# Fitting a nanobody to a CheX-like protein

The surface our nanobody covers runs from a group of helices, across the edge of a beta strand, to the neighbouring loops. It belongs to a chemotaxis phosphatase CheX-like domain-containing protein from a Terriglobia bacterium.

Here is the target: MTDDGIERVLAKSTGEVLEQMFFVRALNEPNPSPPATESQLVAEVSFEGQPSGRLGLRVNAAAARSIAADFLGEDECSLSEGQVGEVICELANIICGSVLSSVESETTFRLKSPRLLSMPEEFAAEGAVVHSVTLDRGVLGVAFSAEKPICPLAV

And here is the starting nanobody: QVQLVETGGGLVQAGGSLRLSCAASGNTDGIASMGWYRQAPGKQRELVAAIFSTGLRRYADSVQGRFTISRDNAKNAVYLQMNSLTPEDTAVYFCNAEENEVRPGGGFPDYWGQGTQVTVSS

The two are predicted to dock like this:
Amino acid sequence: MTDDGIERVLAKSTGEVLEQMFFVRALNEPNPSPPATESQLVAEVSFEGQPSGRLGLRVNAAAARSIAADFLGEDECSLSEGQVGEVICELANIICGSVLSSVESETTFRLKSPRLLSMPEEFAAEGAVVHSVTLDRGVLGVAFSAEKPICPLAV
Amino acid sequence: QVQLVETGGGLVQAGGSLRLSCAASGNTDGIASMGWYRQAPGKQRELVAAIFSTGLRRYADSVQGRFTISRDNAKNAVYLQMNSLTPEDTAVYFCNAEENEVRPGGGFPDYWGQGTQVTVSS
Repeated sequence: MTDDGIERVLAKSTGEVLEQMFFVRALNEPNPSPPATESQLVAEVSFEGQPSGRLGLRVNAAAARSIAADFLGEDECSLSEGQVGEVICELANIICGSVLSSVESETTFRLKSPRLLSMPEEFAAEGAVVHSVTLDRGVLGVAFSAEKPICPLAV
Repeated sequence: QVQLVETGGGLVQAGGSLRLSCAASGNTDGIASMGWYRQAPGKQRELVAAIFSTGLRRYADSVQGRFTISRDNAKNAVYLQMNSLTPEDTAVYFCNAEENEVRPGGGFPDYWGQGTQVTVSS
């Protein structure tokens, strides 16, 4: 049940970061998915360690802009696309750090700088553990993968 | 091991300006973000401004529009330009740096400078 344990860590980390640091509430009930034609922002954080791996984060444009506005304390209409992307990258970085702080490892993990991906299908590597969060303005997904199985720290 | 040294503090009259500098030395390859915190007598340390590895900048509401954080990656230095100072900005200002390295159970390690006093007289 290694995948189930990591999915619980991913879910907990994602919810806590969104709520506590970004002031975004996850909804208990699914909203309708955003239109398939709505653009997506996808960020990636790679990490090196034992094992190495990555976290992908995908979010529709409307939700991304709302998140960025709340984080920066700005009106949505005043944000550049670059600012929105930078906030989404930082969100991915913080979630990745939170996940990695909750797993077993004999070594530290080094996170590479987060970056936006130009190809949204690269969100999740084959075999990634995926968690989705329903938001007021859309859906945020996170995908976690590692080169070897990784286990949660005991609670 | 990272050492942070703040400079630029001092006494200034209300409405004046100061520029704080913080230089990082030692094993700085792992530093991802840098920022400034302050602590007034009898109060808790609070964030003033941060700059992340992406270049994203975040400010406390109380300083928005008056303070500007900037970073010189080549020098591993961060700066805080403080304009329109008021006596309520009086505090010890601390430089902070966070690594991009995570220890299980420990989160991101960070480092603190010794602080520099800023005093704004009325």

All structures and effects on binding come from computational prediction, not from experiments. Residues are numbered sequentially along each chain, without an antibody scheme.

Two binder loops make the starting interface. In CDR2, Phe52, Leu56 and Arg58 gather around the target's helical Phe71. In CDR3, Asn100 and Val102 pair backbone to backbone with the target's strand at Leu111 and Phe109. We build each variant on the best design so far, the baseline.

## 1. Glycine 105 to arginine

Changing glycine 105 to arginine leaves predicted affinity about the same. This CDR3 position keeps its backbone hydrogen bond to the target's Ser101, and the new side chain reaches target Leu153. That extra contact brings no clear benefit, so glycine stays.

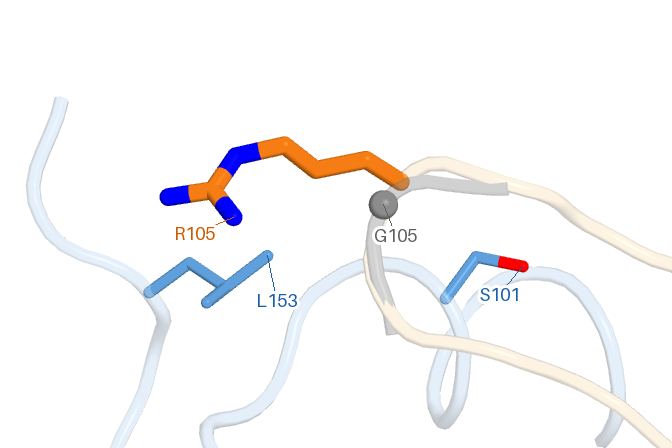
Glycine 105 to arginine, with the old residue in gray, the new side chain in orange, and target Ser101 and Leu153 in blue. Throughout, dashed lines are the polar contacts of just the one model drawn; the text follows the consensus of the predictions, so the two can differ.

## 2. Asparagine 100 to tyrosine, arginine 103 to threonine

Together, asparagine 100 to tyrosine and arginine 103 to threonine are predicted to be very harmful. In the baseline's CDR3, Asn100 bonds to the backbone of target Leu111 through both its backbone and side chain, while Arg103 rests on target Thr108. The variant cannot be placed reliably on the target, and we cannot divide the blame. Neither mutation is kept.

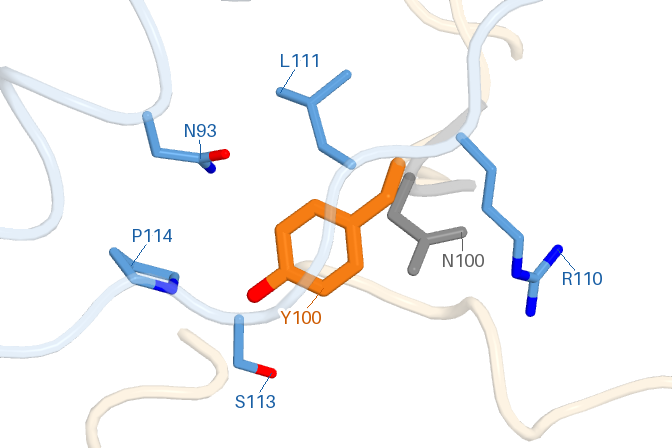
Asparagine 100 to tyrosine, with target Asn93, Leu111 and Ser113.

## 3. Asparagine 100 to tryptophan

Asparagine 100 to tryptophan is expected to reduce affinity. Again we have no trustworthy bound structure to inspect. A plausible reading is that a bulky ring cannot reproduce the small amide's hydrogen bond at the strand edge. The baseline stands.

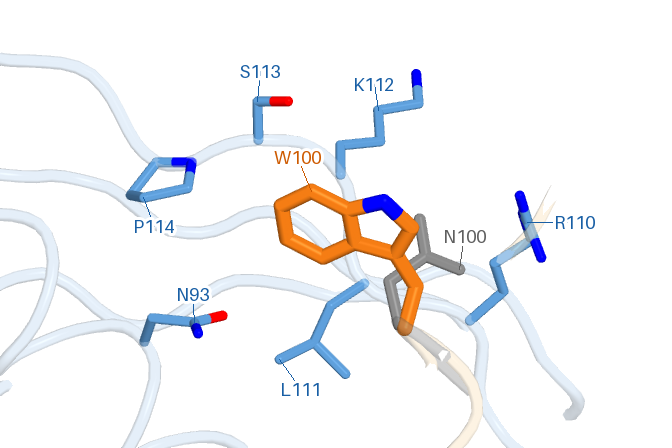
Asparagine 100 to tryptophan, beside target Asn93 and the stretch from Arg110 to Pro114.

## 4. Arginine 58 to lysine

With arginine 58 to lysine, predicted affinity is higher. Both side chains lie against the target's Phe71, but lysine also donates a hydrogen bond to its backbone. Elsewhere in CDR2, Thr54 gains contact with target Glu86. The shorter side chain probably places its positive charge better for that backbone carbonyl, and Lys58 joins the baseline.

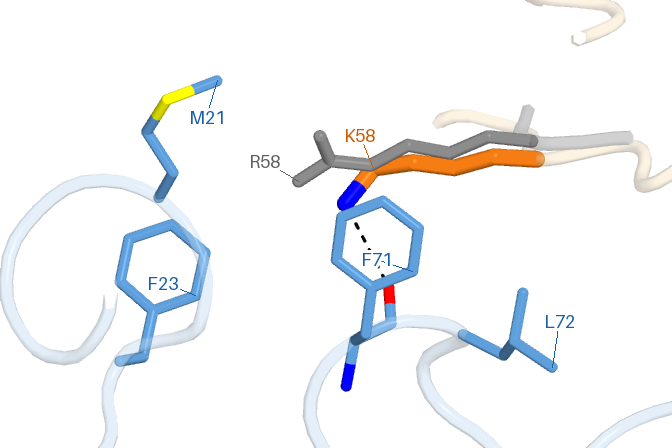
Arginine 58 to lysine, with target Met21, Phe23, Phe71 and Leu72.

## 5. Threonine 54 to phenylalanine

The variant carrying threonine 54 to phenylalanine underperforms in silico. Threonine touches the target's Glu86, whereas the ring also reaches Cys89, Glu90 and Pro114. More contact need not help: covering acidic side chains with a nonpolar ring may strip away water without replacing its hydrogen bonds. Threonine remains.

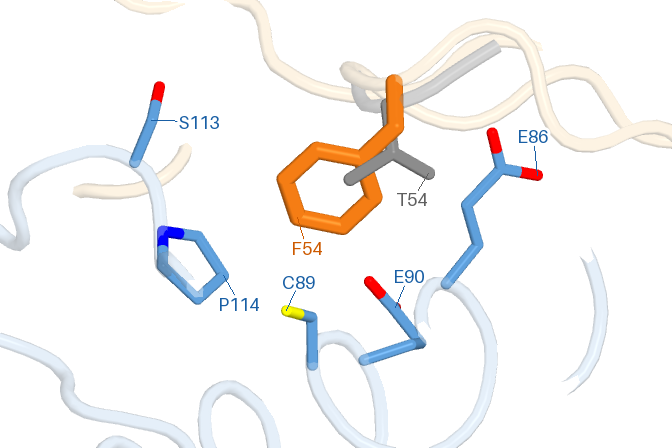
Threonine 54 to phenylalanine, among target Glu86, Cys89, Glu90 and Pro114.

## 6. Valine 102 to proline, glycine 105 to alanine

Combine valine 102 to proline with glycine 105 to alanine, and predicted affinity is far lower. The binder's Val102 normally nestles against target Leu100, Ser101 and Leu111 and pairs with the backbone of Phe109, while binder Gly105 bonds to target Ser101. No dependable arrangement emerges for the variant. Proline lacks a backbone NH and could disrupt strand pairing, though alanine may contribute too. Both are dropped.

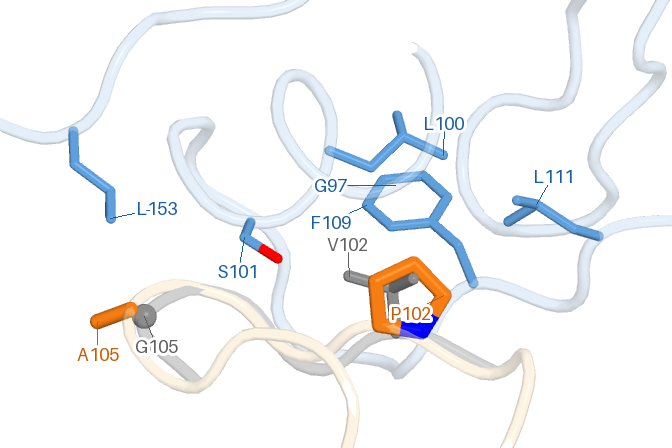
Valine 102 to proline and glycine 105 to alanine, with target Leu100, Ser101, Phe109 and Leu111.

## 7. Valine 102 to methionine

Valine 102 to methionine is predicted to be harmful. The backbone bond to target Phe109 survives, as does contact with Leu100 and Ser101, but the side chain trades the target's Leu111 for Gly97. Compact, branched valine favors strand geometry and may simply fit better than a long, flexible chain. We keep it.

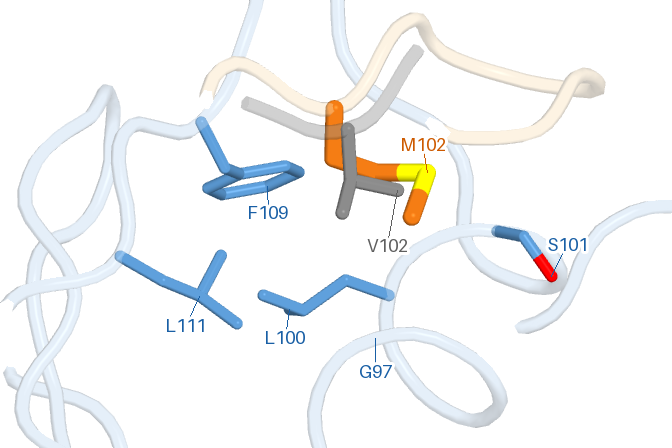
Valine 102 to methionine, near target Gly97, Leu100, Phe109 and Leu111.

## 8. Glycine 30 to asparagine

In CDR1, glycine 30 to asparagine is expected to enhance affinity. Glycine only grazes the target's Arg110, while asparagine forms a hydrogen bond with it. A neutral polar group seems a suitable neighbour for this positive strand residue, and Asn30 is carried forward.

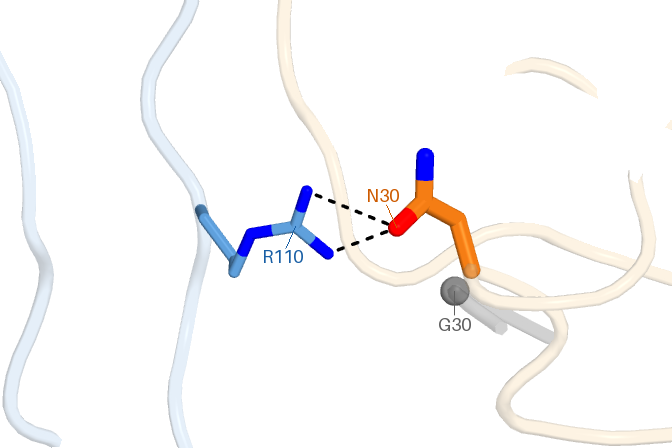
Glycine 30 to asparagine, beside target Arg110.

## 9. Phenylalanine 52 to tyrosine

Phenylalanine 52 to tyrosine is predicted to be harmless, with no clear gain. Either ring sits against the target's Phe71 and Glu90, and the added hydroxyl finds no new partner. The baseline is unchanged.

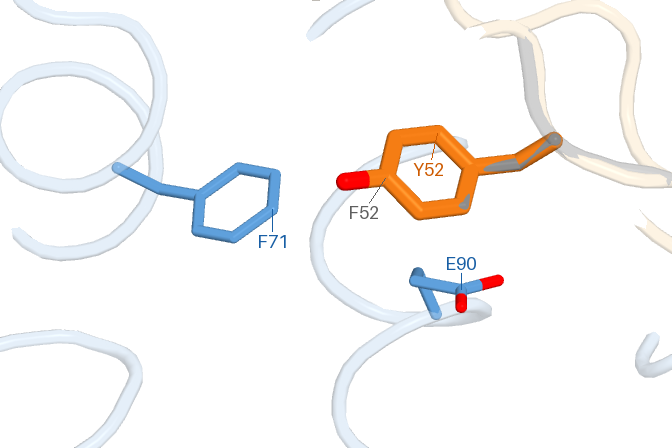
Phenylalanine 52 to tyrosine, with target Phe71 and Glu90.

## 10. Phenylalanine 52 to tyrosine, glutamate 101 to glutamine

Pairing phenylalanine 52 to tyrosine with glutamate 101 to glutamine gives a variant that outperforms the baseline in silico. The ring keeps its contacts. In CDR3, glutamine gives up glutamate's hydrogen bond to target Thr108 and only brushes the strand, yet binder Asn100 now presses against target Leu111, and binder Val102 against target Gly97.

Since tyrosine alone changes little, the gain probably comes from glutamine, by itself or in combination. Removing the charge may let the loop settle more closely. Both mutations enter the baseline.

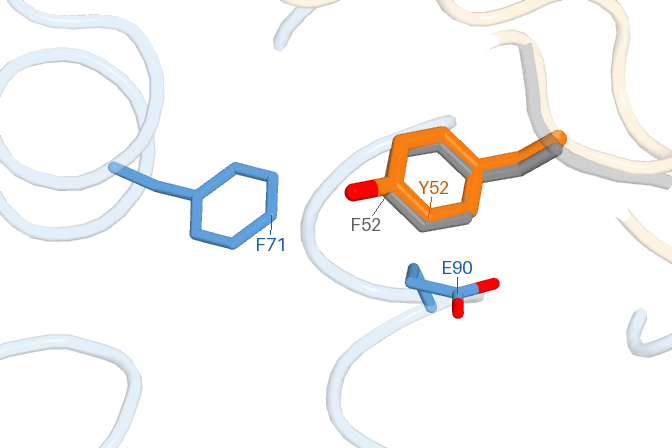
Phenylalanine 52 to tyrosine in this variant, beside target Phe71 and Glu90.

## 11. Lysine 58 to tryptophan

For lysine 58 to tryptophan, predicted affinity is lower. Tryptophan still touches target Phe71 and bonds to its backbone, but loses the contact that lysine now makes with target Leu72. The hydrogen bond alone is apparently not enough, and lysine's slim shape or charge may matter too. Lysine stays.

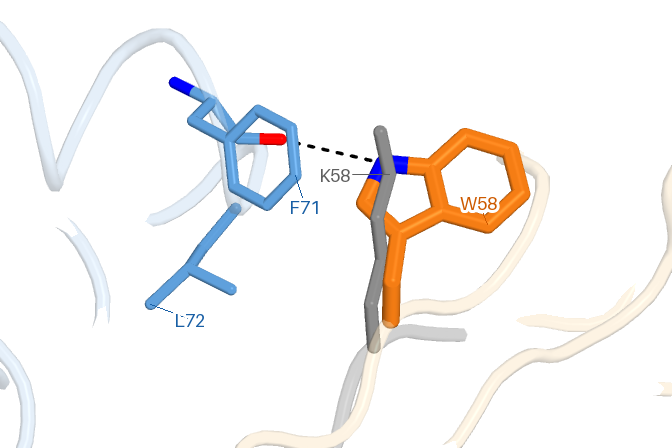
Lysine 58 to tryptophan, with target Phe71 and Leu72.

## 12. Asparagine 100 to leucine, arginine 103 to serine

Asparagine 100 to leucine, together with arginine 103 to serine, is expected to reduce affinity sharply. Leucine preserves backbone pairing and packing with target Leu111, but cannot make asparagine's side-chain hydrogen bonds to that residue and target Asn93. Serine scarcely reaches target Thr108, where arginine lay, and binder Val102 loses target Gly97.

The missing amide is a likely cause, consistent with the earlier variants at position 100, although this pair does not isolate it. Neither mutation is retained.

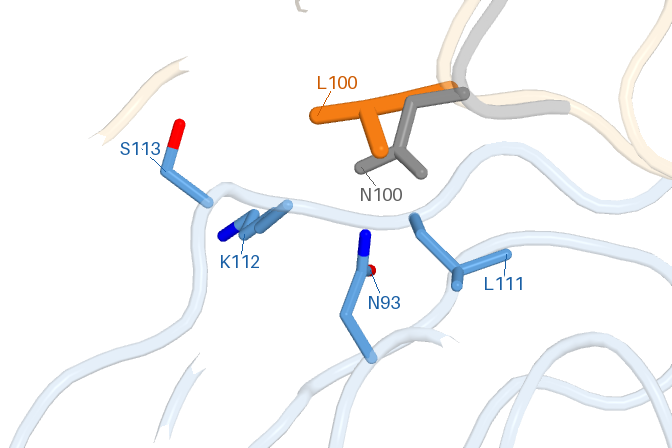
Asparagine 100 to leucine, with target Asn93, Leu111, Lys112 and Ser113.

## 13. Glutamate 99 to glutamine

Glutamate 99 to glutamine is predicted to be helpful. Neither residue at this CDR3 position makes lasting contact with the target, and the differences appear in CDR1. There, Asp29 gains a salt bridge to target Arg110. Binder Asn30 exchanges its hydrogen bond to that arginine for packing against it and a bond to the backbone of target Leu111.

The effect looks indirect, perhaps because losing a charge lets the loops rearrange. Gln99 joins the baseline.

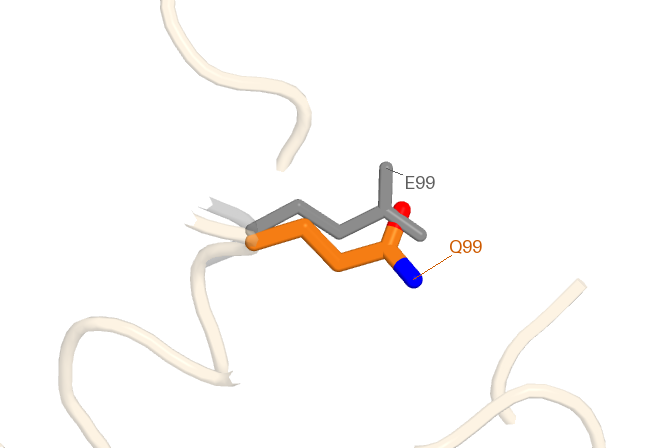
Glutamate 99 to glutamine, with no target residue near enough to draw.

## 14. Proline 104 to methionine

With proline 104 to methionine, the variant roughly matches the baseline in silico. This CDR3 side chain keeps target Leu153 and shifts from Ser105 to Glu104 in the target's loop, while binder Asn30 loses its bond to target Leu111. The position seems tolerant, but proline remains.

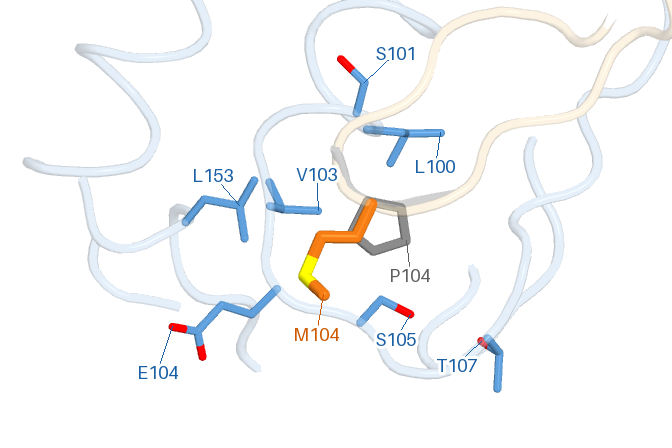
Proline 104 to methionine, near target Glu104, Ser105 and Leu153.

## 15. Asparagine 30 to arginine

Changing asparagine 30 to arginine lowers predicted affinity. Arginine keeps the contacts with target Arg110 and Leu111 and adds a salt bridge to target Glu48, but brings its positive charge close to that of Arg110. Elsewhere, binder Phe108 gains contact with target Asn93, and binder Ser53 loses its hydrogen bond to target Ser113. Repulsion and the lost bond plausibly outweigh the gains, so asparagine stays.

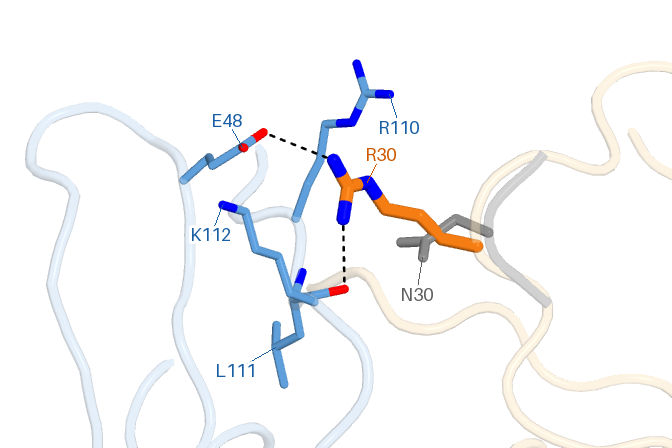
Asparagine 30 to arginine, with target Glu48, Arg110 and Leu111.

## What this target asks of a binder

The best design is variant 13, which far outperforms the starting nanobody in silico and has a confidently predicted interface. It carries glycine 30 to asparagine, phenylalanine 52 to tyrosine, arginine 58 to lysine, glutamate 99 to glutamine and glutamate 101 to glutamine.

Here is its sequence: QVQLVETGGGLVQAGGSLRLSCAASGNTDNIASMGWYRQAPGKQRELVAAIYSTGLRKYADSVQGRFTISRDNAKNAVYLQMNSLTPEDTAVYFCNAEQNQVRPGGGFPDYWGQGTQVTVSS

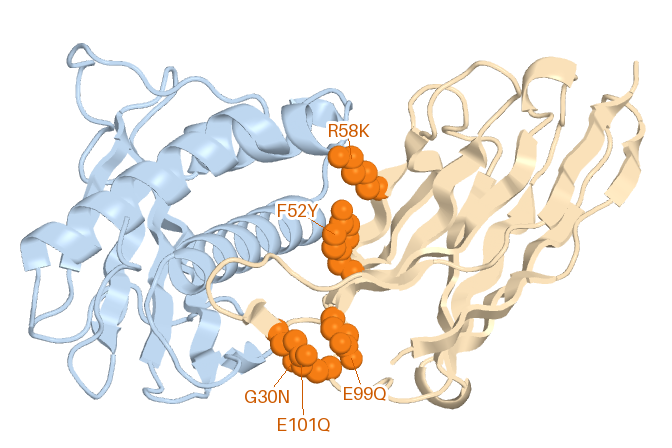
The final complex, with the target in pale blue, the binder in pale orange, and side chains that differ from the start as orange spheres.

Along the target's strand, the predictions favor backbone pairing by CDR3, with a small hydrogen-bonding amide at binder position 100 and a compact valine at 102. Nearby, they favor glutamine over glutamate at 99 and, at least alongside Tyr52, at 101. Around the target's Phe71, they accept phenylalanine or tyrosine at binder position 52 and prefer lysine at 58. Beside the target's Arg110, they favor the binder's acidic Asp29 and neutral Asn30.

They weigh against bulky or nonpolar replacements for binder Asn100, a long chain or probably proline at 102, large rings at 54 and 58, and positive charge at 30. On this surface, predicted affinity seems to depend more on well-matched chemistry than on touching additional residues.